Side-chain changes in a minibinder modelled against an Agenet domain-containing protein

The surface covered by the binder lay on an Agenet domain-containing protein from flowering plants (Mesangiospermae). It was made of several loops and their neighbouring strands, and mixed aromatic and aliphatic side chains with acidic ones. All structures and outcomes here were computed rather than measured, each verdict on binding being a prediction from the scoring of a modelled interface.

Target sequence: MEFHEGDKVEVCSKQEGFLGSYYTATVVKKLDLNSFAVQYTNLVEEEDMSKLLIETVSADEVRPVPPRIKFGSGFSAFDKVDAFDNDGWWAGKVTGQRGPLYFVYFETTGDEIGYHVSRLRIHLDWANGKWVSSKNMVS

Starting minibinder, 90 residues: MTETERLAEALRRAFPDKATVTLPDGRTVPLDAEFLESDEGRRYVGQLLNNAQRQGRLDAPAFMEEHRDEFAAVFPDFDALLARFRRRRR

In the starting model, the binder's third helix lay against the target loop from Gly17 to Leu19 and the patch around target Trp90, Thr109 and Ile113. Its fifth helix and tail met target Gln15, Glu16, Phe18, Glu46 and Glu55. Each mutant was made from, and compared with, the best design up to that point, called the baseline.

The first mutant changed Lys18 to Arg and Gln47 to Val, and it ranked lower than the starting design. Binder Lys18 had formed a salt bridge with target Asp111, while Gln47 had hydrogen-bonded to the target backbone at Gly17, Phe18 and Leu19. The mutant docked differently, with Arg18 paired to target Glu46 and Glu47, and Val47 against target Val44, Glu46 and Met49. The two effects could not be separated here, and neither change was kept.

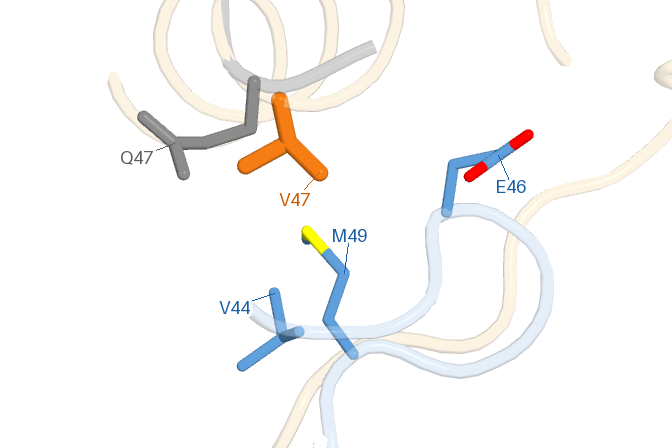
Gln47 to Val near target Val44, Glu46 and Met49, with the old binder laid onto the new pose, the old side chain gray, the new one orange and target residues blue. The close-ups each come from a single predicted structure, whose polar contacts are dashed; some don't hold up in repeat predictions, and the text doesn't count them.

Asn51 to Gln together with Arg84 to Glu was far inferior by the score. Binder Gln51 still touched target Thr109 and Asp111, but without the hydrogen bonds of the shorter asparagine. Binder Glu84 stayed against target Gln15 and Phe18 but lost the arginine's polar links to Gln15 and Glu16. Either loss could have mattered, and the starting design remained the baseline.

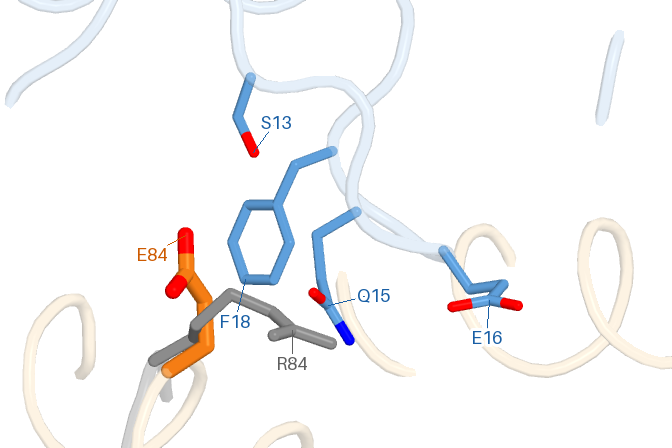
Arg84 to Glu, with target Ser13, Gln15, Glu16 and Phe18.

A mutant carrying Asn50 to Ser and Asn51 to Tyr outperformed the baseline in silico. Binder Ser50 kept the contact with target Trp90 and added a hydrogen bond to the backbone of target Gly17. Binder Tyr51 gave up hydrogen bonds to target Thr109 and Asp111 and instead lay against Asp111 and Ile113. A small hydroxyl side chain and a broad ring may each have suited their sites, but neither was tested alone. Both were carried forward.

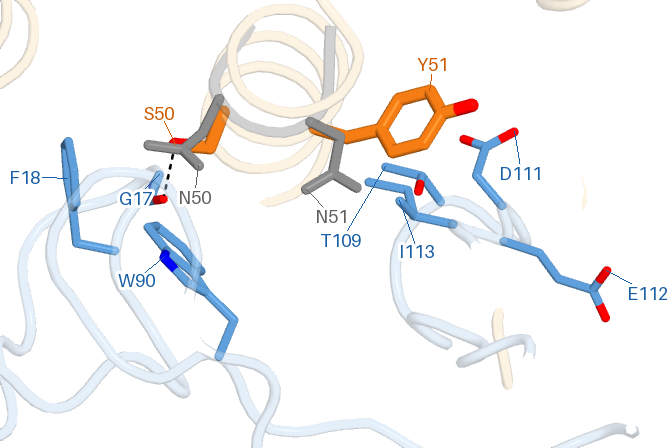
Asn50 to Ser and Asn51 to Tyr, with target residues including Gly17, Trp90, Thr109, Asp111 and Ile113.

Arg84 to Glu, now made alone, ranked about level with the baseline and was not kept. In this background binder Arg84 formed its salt bridge with target Glu55. Glutamate exchanged that for a hydrogen bond to target Ser13 and still touched Gln15 and Phe18. This cast suspicion on Gln51 in the earlier pair, although the background had since changed.

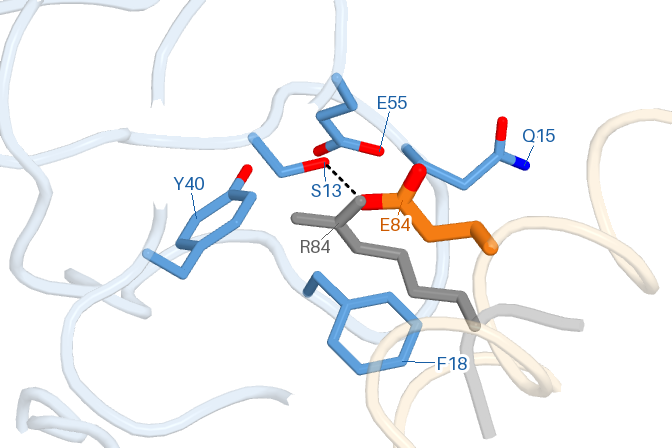
Arg84 to Glu, with target Ser13, Gln15, Phe18, Tyr40 and Glu55.

Changing Arg84 to Ser gave a design superior by the score, which became the baseline. Serine touched only target Phe18, giving up Gln15 and the Glu55 salt bridge, and binder Ser50 lost contact with target Trp90. These losses did not explain the gain, though they suggested that the salt bridge from this position was dispensable.

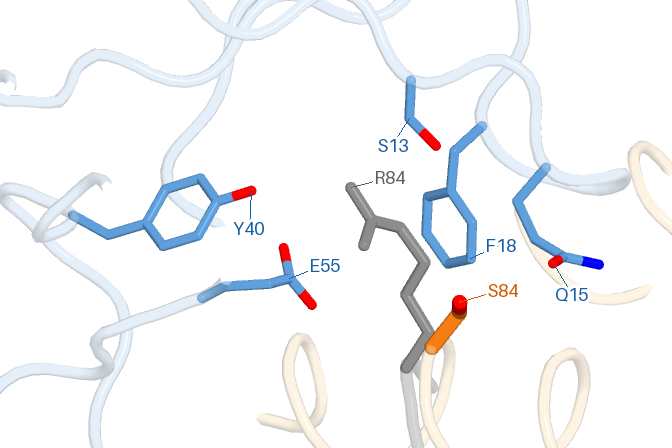
Arg84 to Ser, with target Ser13, Gln15, Phe18, Tyr40 and Glu55.

Ser38 to Thr left the ranking essentially unchanged. Neither residue at this binder loop position made lasting contact with the target, so the added methyl group presumably had nothing to act on. Serine was retained.

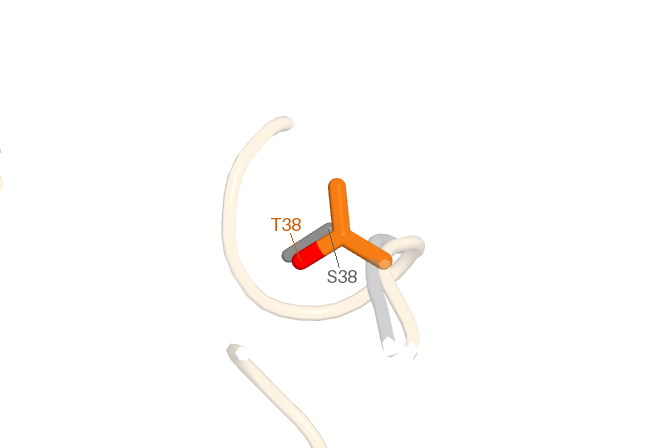
Ser38 to Thr, with no target residue close enough to be drawn.

With Leu81 to Asn and Arg88 to Met, the binder underperformed heavily in silico, and both changes were dropped. Binder Leu81 had rested on target Glu16, whereas asparagine found no stable partner. In the tail, Arg88 had lain against target Phe18, Tyr23 and Leu43, but methionine settled on target Asn86 and Trp90. The binder shifted, and its Gln47 lost hydrogen bonds to target Gly17 and Phe18, so the disturbance appeared to spread beyond the changed sites.

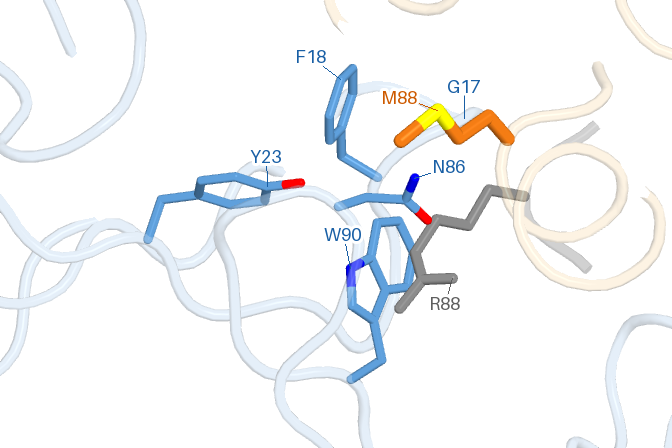
Arg88 to Met, with the old binder laid onto the new pose and target Gly17, Phe18, Tyr23, Asn86 and Trp90.

Lys18 to Arg by itself was comparable to the baseline by the score and was not adopted. Arginine reproduced the lysine's hydrogen bond to the backbone of target Thr109 and its salt bridge with target Asp111. Either long, positive side chain seemed to serve, which pointed toward Val47 as the likelier problem in the first mutant.

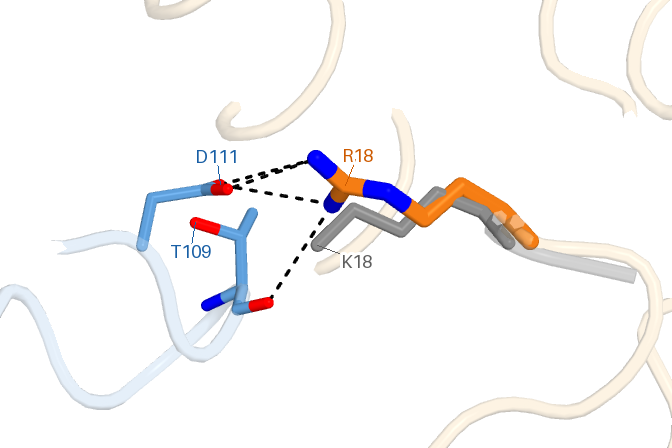
Lys18 to Arg, with target Thr109 and Asp111.

Gln47 to Val by itself ranked far lower and was discarded. The glutamine had hydrogen-bonded to the target backbone from Gly17 to Leu19 while resting against target Gly17 and Thr108. The mutant could not be placed reliably on the target, so no new contacts could be read. Valine's short hydrocarbon side chain cannot make such hydrogen bonds, and their loss probably removed an anchor.

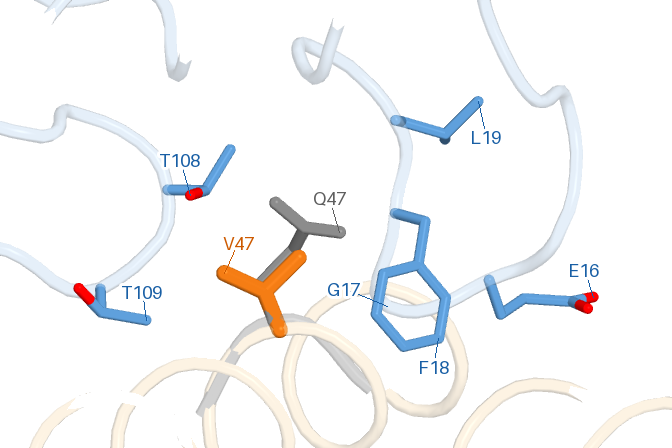
Gln47 to Val, with target Glu16 to Leu19, Thr108 and Thr109.

Leu48 to Asn, in the third helix, performed about as well as the baseline in silico. Both side chains touched target Thr109. Binder Gln47 gained a hydrogen bond to target Thr108, while binder Pro24 and Tyr44 lost their contacts along target Glu107 to Thr109. These effects may have offset each other, and leucine stayed.

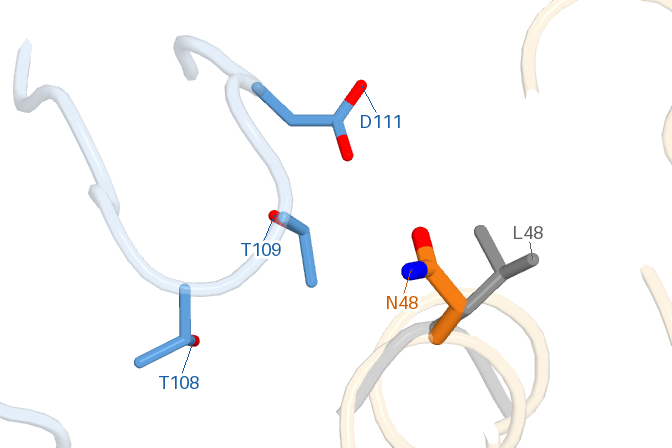
Leu48 to Asn, with target Thr108, Thr109 and Asp111.

The combination of Asp39 to Ala and Gln47 to Thr proved far inferior by the score and was not kept. Binder position 39 had no persistent target contact before or after. Binder Thr47 touched only target Thr108, without the glutamine's backbone hydrogen bonds, and binder Phe85 came away from target Gly17. Threonine, although polar, was probably too short to reach the loop, but an effect of Ala39 could not be excluded.

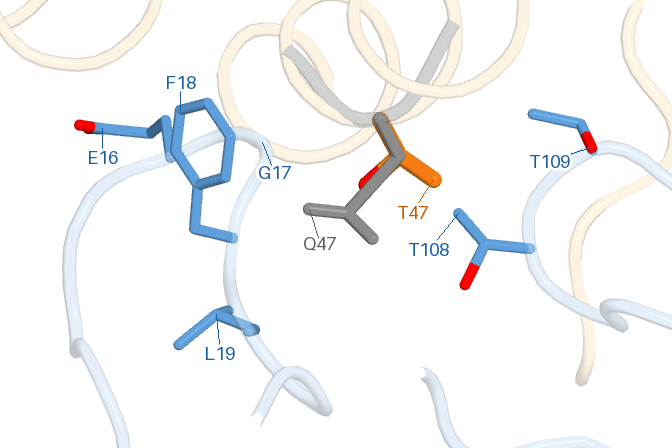
Gln47 to Thr, with target Glu16 to Leu19, Thr108 and Thr109.

Arg88 to Gln underperformed by a wide margin in silico, so arginine remained. The binder took up another orientation, in which Gln88 lay on target Trp90 rather than on Phe18, Tyr23 and Leu43, and its backbone hydrogen bond to target Asn86 was gone. Arginine's long chain and flat, charged tip generally suit aromatic neighbours, and may have helped to hold the tail in place.

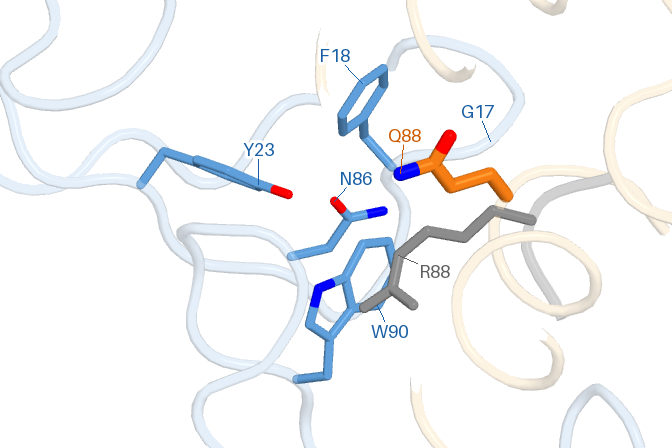
Arg88 to Gln, with the old binder laid onto the new pose and target Gly17, Phe18, Tyr23, Asn86 and Trp90.

The mutant with Arg88 to His also ranked far lower and was set aside. Histidine nevertheless kept the contacts with target Phe18, Tyr23 and Leu43 and the backbone hydrogen bond to target Asn86, and binder Arg87 gained packing against target Glu55. The contacts therefore did not account for the drop. Loss of positive charge near an acidic surface was one possible cause, shared with glutamine and methionine.

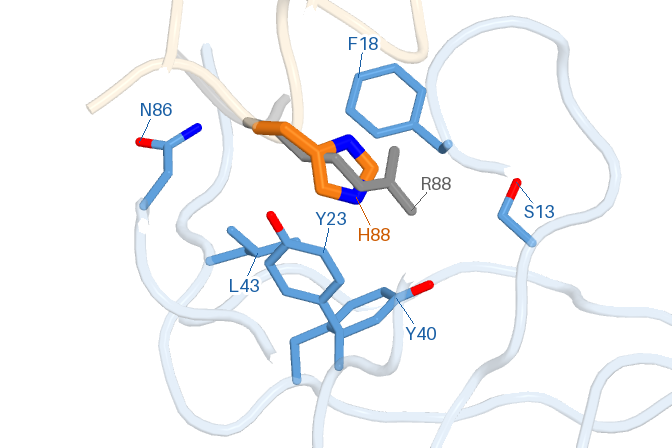
Arg88 to His, with target Ser13, Phe18, Tyr23, Tyr40, Leu43 and Asn86.

Arg89 to Phe ranked higher and entered the baseline. The arginine had no settled contact in the preceding model, whereas phenylalanine nestled against target Phe18, Asn86 and Trp90. Covering this partly aromatic patch with a ring was the likely benefit. Elsewhere, binder Gln47, Ser50 and Leu81 gained contacts with target Leu19, Trp90 and Gln15, respectively, while binder Arg54 and Arg88 lost those with target Asn86 and Leu43.

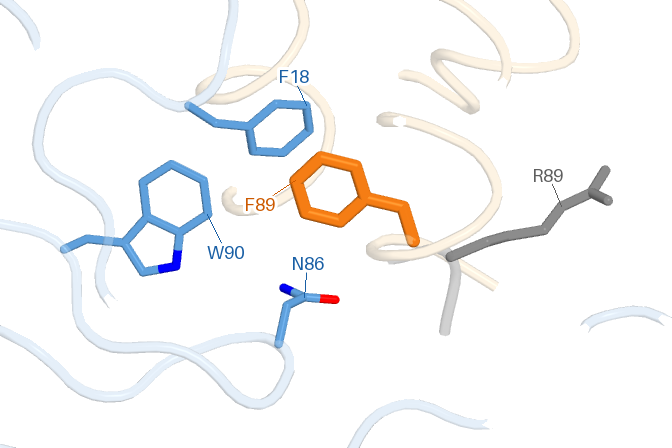
Arg89 to Phe, with target Phe18, Asn86 and Trp90.

Pairing Gln47 to Val with Ser84 to Arg produced a mutant far inferior by the score, and the baseline stood. Binder Val47 retained only the contact with target Thr108, with no hydrogen bonds to the loop backbone. Binder Arg84 reached target Gln15 as well as Phe18. Valine at 47 and arginine at 84 had each fared worse in earlier single comparisons, so both may have contributed.

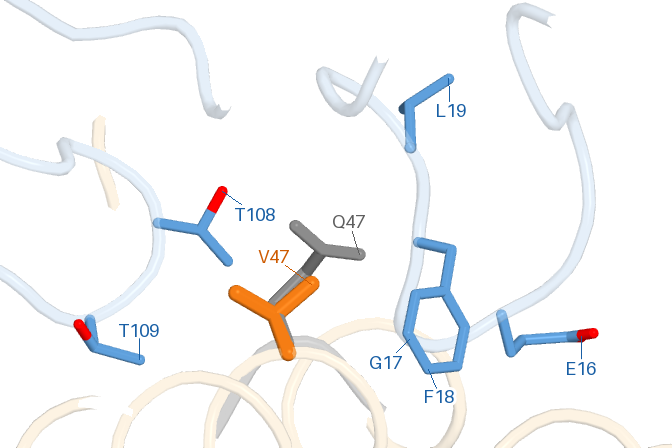
Gln47 to Val, with target Glu16 to Leu19, Thr108 and Thr109.

Phe85 to Tyr was roughly on a par with the baseline in silico and was not carried forward. The ring stayed on target Phe18 but left Gly17. Binder Ser84 gained a hydrogen bond to target Gln15, while binder Gln47 lost its bond to target Gly17. The preserved contact between aromatic rings may explain why the extra hydroxyl was tolerated.

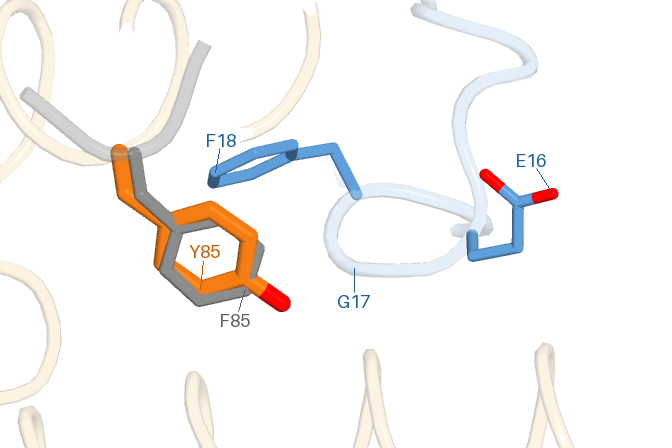
Phe85 to Tyr, with target Glu16, Gly17 and Phe18.

The best design overall combined Asn50 to Ser, Asn51 to Tyr, Arg84 to Ser and Arg89 to Phe. It ranked far higher than the starting design, and its interface was predicted with confidence.

Final sequence: MTETERLAEALRRAFPDKATVTLPDGRTVPLDAEFLESDEGRRYVGQLLSYAQRQGRLDAPAFMEEHRDEFAAVFPDFDALLASFRRRFR

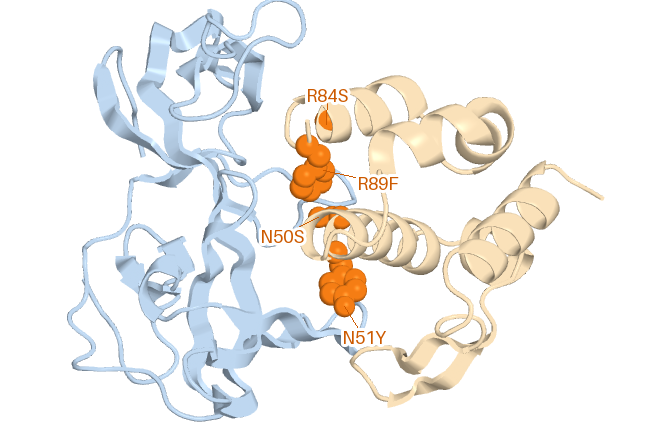
The whole final complex, with the target pale blue, the binder pale orange and the side chains that differ from the start as orange spheres.

For this target, the predictions favored a binder that surrounded the loop from Gly17 to Leu19. Binder positions 47 and 88 appeared to carry the interface. Position 47 called for glutamine, whose amide reached the loop backbone. Position 88 called for arginine, which in the final model lay on target Phe18 and Tyr23, hydrogen-bonded to target Tyr40 and formed a salt bridge with target Glu55. The predictions also favored phenylalanine at binder position 89, against target Phe18 and Trp90, a small serine at 84, and the binder pair Ser50 and Tyr51, whose separate contributions remained unknown.

The binder tolerated lysine or arginine at 18, opposite target Asp111, as well as phenylalanine or tyrosine at 85, leucine or asparagine at 48, and serine or threonine at 38. The predictions argued against short, branched side chains at 47 and against replacing arginine at 88, even with a residue that preserved its modelled contacts.